A lysine on a loop of the target, a ribosomal protein eL8/eL30/eS12/Gadd45 domain-containing protein from Acholeplasmataceae, lay at the centre of the binding site, ringed by acidic and aromatic side chains from an antibody Fv. All structures and binding outcomes here were computed, not measured.

Target sequence: MEKTSALQVLGLANRANELVLGYDPVLSSIQKNKVKLVLIASDASSKTKDTFSKKCFFYKIEMLVVFTSSELSQALGRKTKIVGIKDQGFGELIKKRIEVK

Starting Fv, numbered sequentially along each chain: VH: QVQLQETGGGLVQPGGSMKISCVTSGFTFLPNYMSWVRQSPGKGLEWVAEITKGVDDVTTYYAPSVKGRFTVSRDDSQNMVYLQMNNLRAEDTGIYYCAQEDEEGYVFEYWGQGTTVTVSS VL: DIVLTQTPLTLPVSPGQRATISCRASQSLLWQGFNYLNWYQQKPGQPPKLLVHAVSKLHSGVPARFSGSGSGTDFTLTIHPVEPEDFATYYCQQNTQLPYTFGGGTKLEIK

The two are predicted to dock like this:
């Protein structure tokens, strides 16, 4: 499905060192304007989603809620509910793959 | 208030099997990450196994010392986490705690009181 | 595996004094600018209790006399002033990589 394709691109971005993973690292990267796209796990708490939504809005960074924490963690080889994409190209490619039928 | 309660410990012979349980309460939804951590006089605190929660499947991780012998599982309808321990050895003796991790899985935030497993002839 | 080495193993102090407990990791715990090092307190007959996470962040309800510091491979828990209820065993623990590992513990004892 489109999730599998997008997760494969996310894995490539991780191997290229273009991701930031985890609550504190991603929050810091948003505040420093070092990420272009933020992914929050669908099973993250309402508090966590609200915190990142407000920060992403303030710093003008796009935020998507598409994948579960299990999907993100398996694709990236590390427990995470929160992913920041540093590279604009990878960010655009991931969004495109999420929208493909 | 988060509460964790382990049960099922006791005496077992080497090579035997035992299943211990942890009931959880005090949440509005199921915890995302649960671990088993054991403690013995000789080895101190040792992480044993972790079980995660996902929409589509459940992922498990094991310490090298128990991999292949222990199986962690959960029954979310009962708020239960289990540890099936097979081919038990003397070095598996200890107090077994279930621990709930924080949302991100970075700390063992809440711990049960523990249940004692003794592997001895 | 990341080995955590605590020193000292036993730390005699009098109430009111400063206690300093060290934890050294066999590999850096720094990952993406953050260190995943936690501290737990354990009293006899009780489970461990979370004190500090992410090196220096006090868990809810932990008194300000506890503080954590360090980075990379060297970490410190400081208790000042030591109170009678602080006599316990303290463990450091890392979540930077699997398997998660604990230090051997430091027993804080009344002098």
């Amino acid at each position: 499905m489109e999730k599998t394709s997008a997760l494969q691109v996310l894995g490539l971005a991780n191997r290229a060192n273009e991701l930031v993973l985890g609550y504190d690292p991603v929050l810091s990267s948003i505040q420093k304007n070092k990420v272009k796209l933020v992914l929050i796990a669908s099973d993250a708490s309402s508090k966590t989603k609200d915190t990142f939504s407000k920060k992403c809005f303030f710093y003008k960074i796009e935020m998507l809620v598409v994948f579960t924490s299990s999907e993100l963690s398996q694709a990236l080889g590390r427990k995470t509910k929160i992913v920041g994409i540093k590279d604009q190209g990878f960010g655009e490619l991931i969004k495109k793959r999420i929208e493909v039928k | 208030q988060v509460q964790l309660q382990e049960t099922g410990g006791g005496l077992v012979q080497p090579g035997g099997s035992m299943k211990i349980s942890c009931v959880t309460s005090g949440f509005t939804f199921l915890p995302n990450y649960m671990s088993w951590v054991r403690q013995s006089p000789g080895k101190g605190l040792e992480w044993v196994a972790e079980i995660t929660k996902g929409v589509d499947d459940v992922t498990t991780y094991y310490a090298p010392s128990v991999k292949g012998r222990f199986t962690v599982s959960r029954d979310d309808s009962q708020n239960m986490v289990y540890l099936q321990m097979n081919n038990l050895r003397a070095e598996d003796t200890g107090i077994y705690y279930c621990a709930q991790e924080d949302e991100e899985g970075y700390v063992f935030e809440y711990w049960g009181q523990g249940t004692t497993v003794t592997v001895s002839s | 595996d990341i080995v955590l080495t605590q020193t000292p193993l036993t730390l005699p102090v009098s109430p009111g004094q400063r206690a300093t407990i060290s934890c050294r990791a066999s590999q850096s715990l720094l990952w993406q600018g953050f260190n995943y090092l936690n501290w737990y307190q354990q009293k006899p007959g009780q489970p461990p209790k979370l004190l500090v996470h992410a090196v220096s962040k006090l868990h809810s309800g932990v008194p300000a006399r506890f503080s954590g510091s360090g980075s990379g491979t060297d970490f410190t828990l400081t208790i000042h002033p030591v109170e009678p209820e602080d006599f316990a065993t303290y463990y450091c623990q890392q979540n930077t990589q699997l398997p998660y590992t604990f230090g051997g513990g430091t027993k804080l004892e009344i002098k």

That lysine, Lys79, formed salt bridges with heavy-chain Glu50 and Glu101 and a hydrogen bond with light-chain Tyr100. Heavy-chain Glu103 engaged the target's Ser45, Thr48 and Lys81, while the light chain covered the target's Leu21, Asp24, Pro25 and Arg78.

## Design 1: heavy-chain G54S

With G54S in CDR-H2, predicted affinity fell sharply. Gly54 had only grazed the target's Ser70, and the variant could not be placed reliably. So small a contact did not explain the loss.

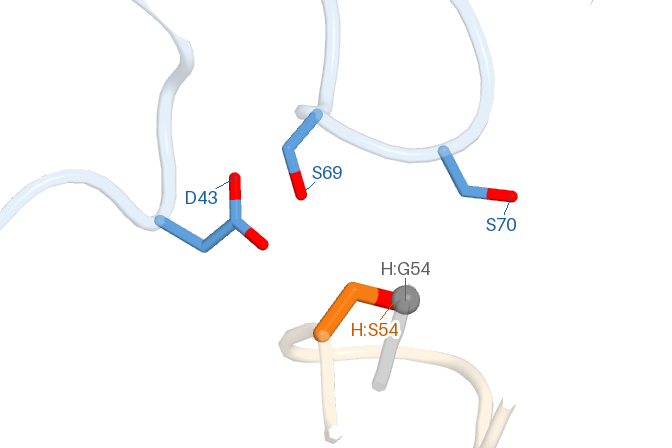
Heavy-chain G54S near target Asp43, Ser69 and Ser70, with the old side chain gray, the new one orange and target residues blue. Dashes in these pictures mark polar contacts in a single prediction; the description keeps to bonds found in a majority of the models.

## Design 2: light-chain W31Y

W31Y in CDR-L1 was expected to enhance affinity, and this became the working design. Trp31 had rested against the target's Leu21 and Arg78. Tyrosine kept the Arg78 contact, and light-chain Gln32 gained a hydrogen bond to the target's Leu19 backbone. The smaller ring may have let the loop settle closer.

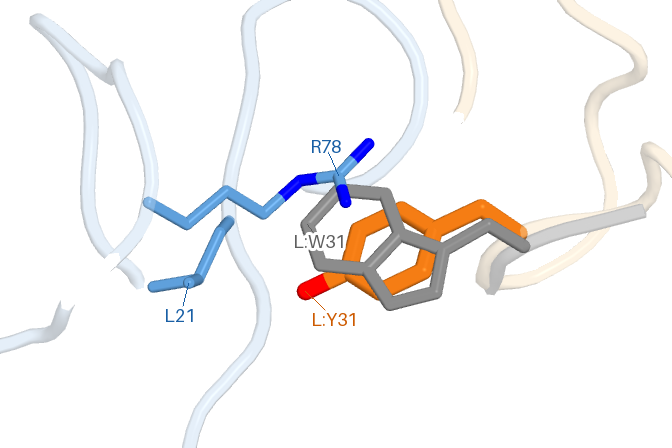
Light-chain W31Y beside target Leu21 and Arg78.

## Design 3: heavy-chain G54S and Y106W

The modelled interaction got weaker with G54S and Y106W in CDR-H3, and neither was kept. Tyr106 had hydrogen-bonded to the target's Tyr23 backbone, whereas tryptophan leaned on Arg78. Ser54 added only glancing contacts. Heavy-chain Glu104 picked up a bond to the Tyr23 backbone, but heavy-chain Thr59 lost its bond to the target's Ser70, and light-chain Gln32 left the target's Pro25.

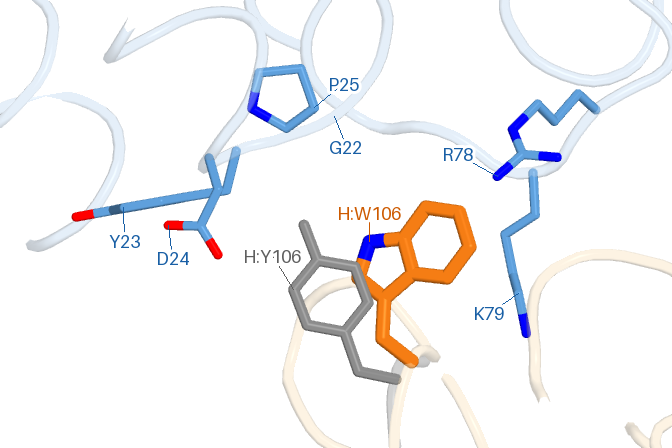
Heavy-chain Y106W with target Tyr23, Arg78 and Lys79.

## Design 4: heavy-chain Y33E and E103P

Y33E in CDR-H1 and E103P in CDR-H3 made the modelled interface deteriorate severely, leaving no dependable binding mode. Tyr33 had lain against the target's Lys79 and Lys81, and Glu103 had hydrogen-bonded to its Ser45 and Thr48. Losing the ring, or exchanging a carboxylate for rigid proline, could each have been responsible.

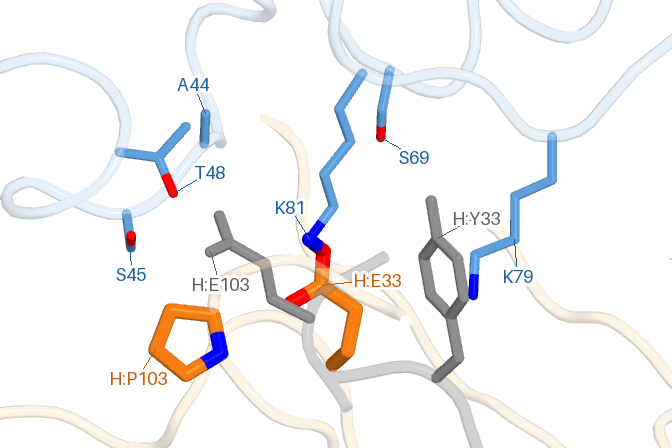
Heavy-chain Y33E and E103P among target Ser45, Thr48, Lys79 and Lys81.

## Design 5: heavy-chain Y106F

Y106F alone was expected to reduce affinity greatly, and the complex became uncertain. Phenylalanine lacks the hydroxyl of tyrosine, so the hydrogen bond to the target's Tyr23 backbone probably mattered in this working design.

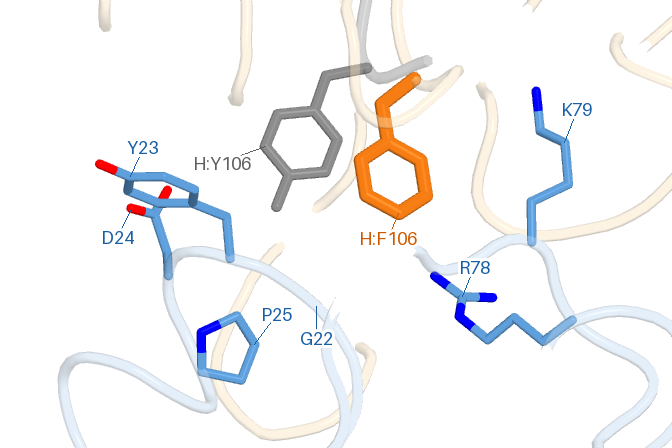
Heavy-chain Y106F near target Tyr23, Asp24 and Pro25.

## Design 6: heavy-chain E103I, light-chain Y36R

Predicted affinity fell steeply with E103I and Y36R, and no trustworthy arrangement emerged. Isoleucine could not reproduce the side-chain hydrogen bonds from Glu103 to the target's Ser45 and Thr48. Tyr36 in CDR-L1 had merely brushed the target's Pro25 and Arg78, but arginine there may have brought like charges together.

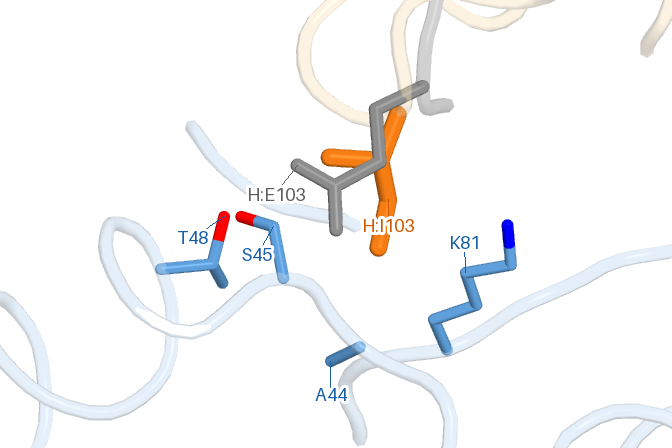
Heavy-chain E103I facing target Ser45, Thr48 and Lys81.

## Design 7: heavy-chain Y106F, light-chain K57H

Pairing Y106F with K57H in CDR-L2 made the modelled interaction much weaker, with its geometry unresolved. Lys57 had been in only faint contact with the target's Asp24. Since Y106F alone had fared similarly, little could be inferred about histidine.

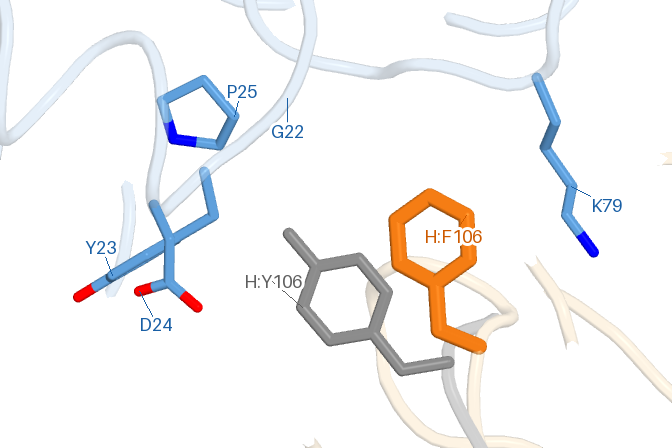
Heavy-chain Y106F with target Tyr23, Asp24 and Lys79.

## Design 8: heavy-chain E50Q and Y106F

Under E50Q in CDR-H2 and Y106F, the modelled interface deteriorated markedly, and the Fv had no convincing placement. Neutral glutamine could not keep the salt bridge from Glu50 to the target's Lys79, although the missing hydroxyl at heavy-chain position 106 may have been enough on its own.

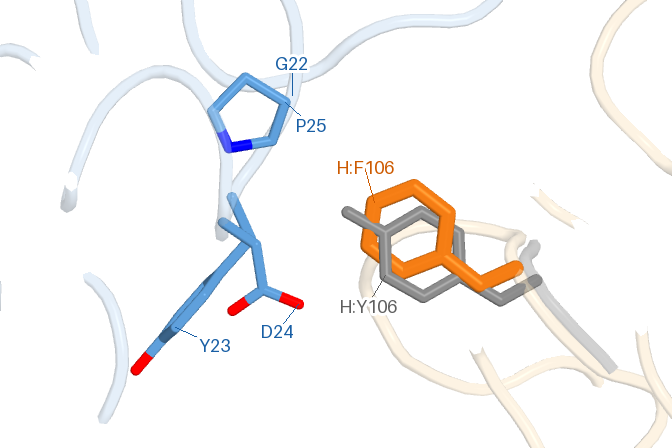
Heavy-chain Y106F alongside target Gly22, Tyr23, Asp24 and Pro25.

## Design 9: heavy-chain L30M, light-chain F34D

L30M in CDR-H1 and F34D in CDR-L1 were expected to reduce affinity substantially, and the docking became unreliable. Leu30 had made no consistent contact, while Phe34 had covered the target's helical Asp24, Pro25 and Ser28. Swapping that ring for a negative charge beside Asp24 was the likelier cause.

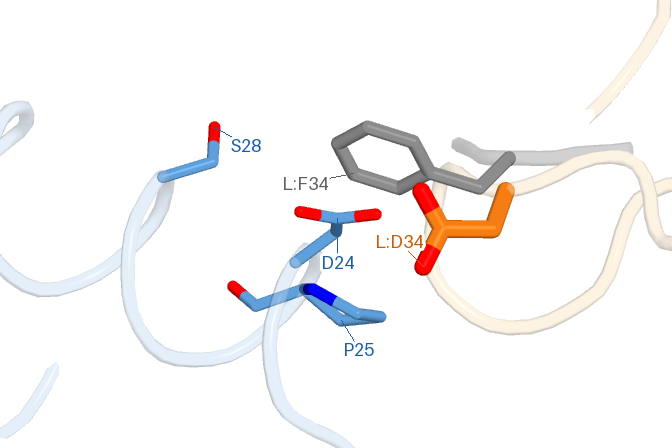
Light-chain F34D, laid onto the earlier design's pose, by target Asp24, Pro25 and Ser28.

## Design 10: heavy-chain G105H, light-chain K57R

Predicted affinity rose with G105H in CDR-H3 and K57R, and both entered the working design. The Gly105 backbone had hydrogen-bonded to the target's Lys79, whereas histidine lay against its Tyr23. Arg57 turned a marginal contact with the target's Asp24 into a salt bridge, plausibly through its longer reach. Heavy-chain Tyr106 now rested on Lys79.

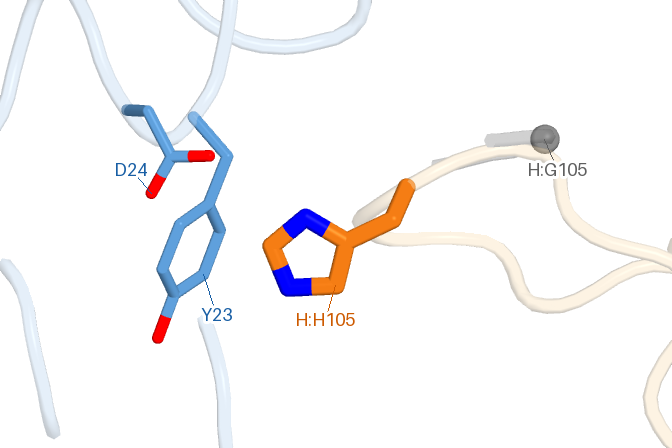
Heavy-chain G105H beside target Tyr23 and Asp24, with the old binder laid onto the new pose.

## Design 11: heavy-chain E103G, light-chain R57Q

The modelled interaction got far weaker with E103G and R57Q, and the binding mode was left in doubt. Glycine removed the side chain that bonded to the target's Ser45, Thr48 and Lys81, and glutamine removed the charge paired with its Asp24. The two costs could not be separated.

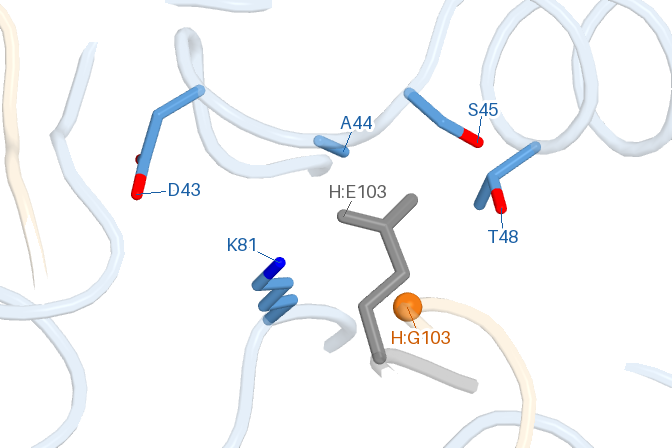
Heavy-chain E103G near target Ser45, Thr48 and Lys81.

## Design 12: heavy-chain Y106F, light-chain T96N

With Y106F and T96N in CDR-L3, the modelled interface improved greatly, and both were carried forward. Asn96 kept the backbone hydrogen bond that Thr96 had made to the target's Arg78 and added one through its side chain, although heavy-chain Asp57 lost a bond to the target's Ser70.

Phe106 lay against the target's Lys79 just as tyrosine had. Since design 10, Tyr106 had no longer bonded to the target's Tyr23, which may explain why its hydroxyl had become dispensable. Neither replacement was tested alone in this background.

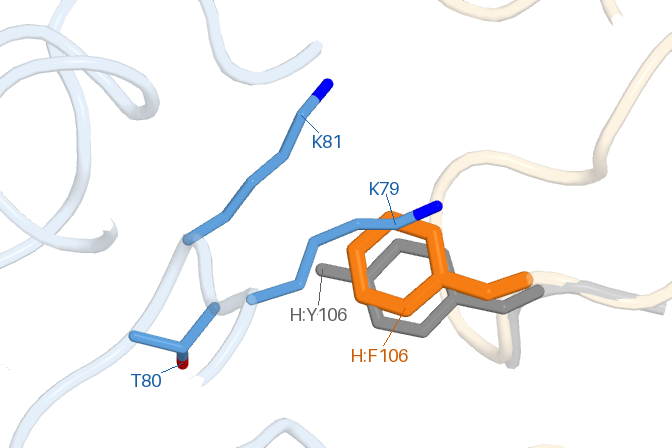
Heavy-chain Y106F next to target Lys79, Thr80 and Lys81.

## Design 13: heavy-chain N32Q and G54S

N32Q in CDR-H1 together with G54S was expected to enhance affinity, and the working design took both. Asn32 had bonded to the target's Asp43 backbone, while the longer glutamine reached the side chains of Asp43 and Lys81. Where Gly54 had only skimmed Asp43, serine hydrogen-bonded to Asp43, Ser69 and the backbone of Ser69 and Ser70. The contrast with design 1 suggested that serine's value depended on the surrounding replacements.

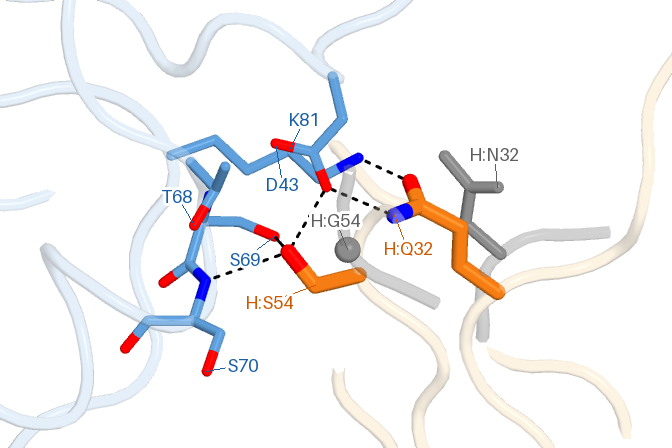
Heavy-chain N32Q and G54S with target Asp43, Ser69, Ser70 and Lys81.

## Design 14: heavy-chain F106V

F106V made predicted affinity fall a long way. Phenylalanine had pressed against the target's Lys79, which the shorter valine hardly reached. Heavy-chain Gln32 and Ser54 also lost their bonds to the target's Asp43, suggesting that the ring had helped to position the wider interface.

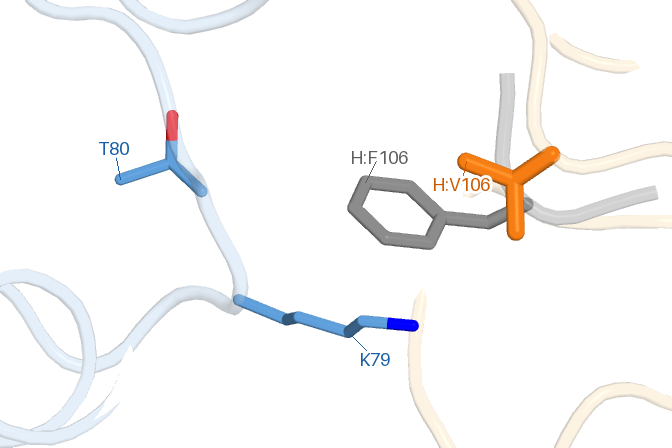
Heavy-chain F106V beside target Lys79 and Thr80.

## Design 15: heavy-chain S54K, light-chain Y36W

The modelled interface deteriorated heavily with S54K and Y36W, and no credible complex remained. Long, charged lysine probably could not fit where Ser54 had bonded to the target's Asp43, Ser69 and Ser70. Tryptophan also added bulk where Tyr36 had just skirted the target's Pro25 and Arg78.

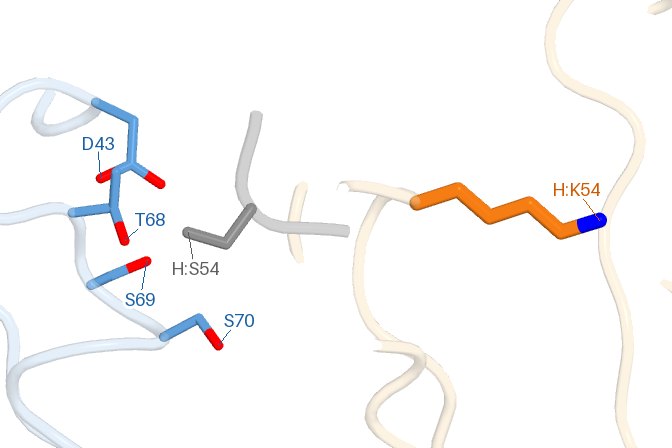
Heavy-chain S54K, laid onto the earlier design's pose, near target Asp43, Ser69 and Ser70.

## Design 16: heavy-chain V55S, light-chain Y31L

V55S in CDR-H2 and Y31L made the modelled interaction considerably weaker. Val55 had nestled against the target's Asp43 and Thr68, but serine kept only a trace of the Asp43 contact. Tyr31 had by now contacted both Leu21 and Arg78 of the target, and leucine kept only Arg78, to which light-chain Asn96 lost its side-chain bond. A new bond from heavy-chain His105 to the target's Asp24 evidently did not compensate.

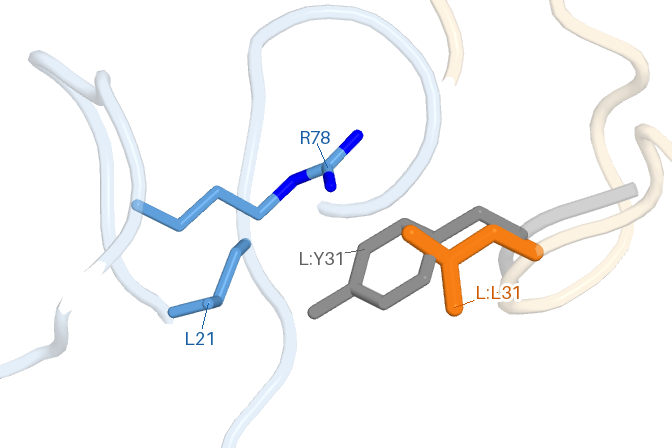
Light-chain Y31L with target Leu21 and Arg78.

## Design 17: heavy-chain S54G and H105N

Predicted affinity fell sharply with S54G and H105N. Glycine gave up the serine's hydrogen bonds to the target's Asp43, Ser69 and Ser70. Asparagine lost the histidine's contact with the target's Tyr23 and only grazed Asp24. Either loss may have contributed, and neither replacement was kept.

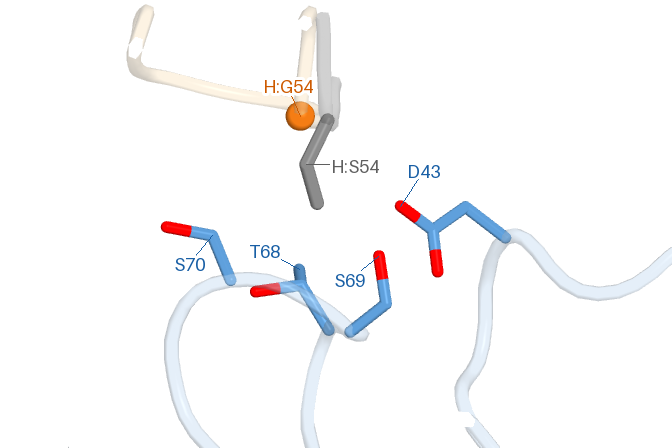
Heavy-chain S54G near target Asp43, Ser69 and Ser70.

## What the predictions favor

Design 13 was the best overall, with a confidently modelled interface and far higher predicted affinity than the start. It carried heavy-chain N32Q, G54S, G105H and Y106F, and light-chain W31Y, K57R and T96N.

Final Fv: VH: QVQLQETGGGLVQPGGSMKISCVTSGFTFLPQYMSWVRQSPGKGLEWVAEITKSVDDVTTYYAPSVKGRFTVSRDDSQNMVYLQMNNLRAEDTGIYYCAQEDEEHFVFEYWGQGTTVTVSS VL: DIVLTQTPLTLPVSPGQRATISCRASQSLLYQGFNYLNWYQQKPGQPPKLLVHAVSRLHSGVPARFSGSGSGTDFTLTIHPVEPEDFATYYCQQNNQLPYTFGGGTKLEIK

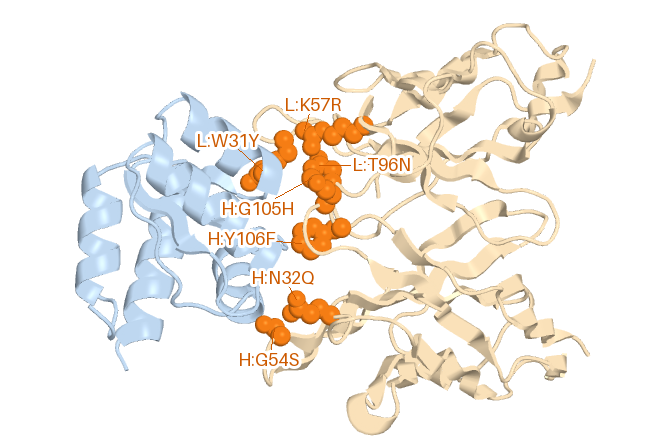
The final complex, with the target pale blue, the binder pale orange and side chains that differ from the start as orange spheres.

The predictions favored enclosing the target's Lys79 with acids at heavy-chain positions 50 and 101 and aromatic rings at heavy-chain 33 and 106 and light-chain 100. Heavy-chain Glu103 suited the target's Ser45, Thr48 and Lys81, and every design that replaced it fared far worse, though always with a second replacement. Around the target's Asp43, Ser69 and Ser70, the preferred heavy-chain set was polar Gln32, small Ser54 and hydrophobic Val55.

Elsewhere, the target's Arg78 was best served by light-chain Tyr31 and Asn96, its Asp24 by positively charged light-chain Arg57, its Pro25 by aromatic light-chain Phe34, and its Tyr23 by heavy-chain His105. Much of this evidence came from paired replacements.

The predictions argued against neutralizing the salt bridges, putting an acid beside the target's Asp24, shrinking heavy-chain position 106 to valine or placing a long side chain at heavy-chain 54. Heavy-chain Ser54 and Phe106 were favored only after other positions had changed, so a replacement's predicted effect should not be assumed to transfer between backgrounds.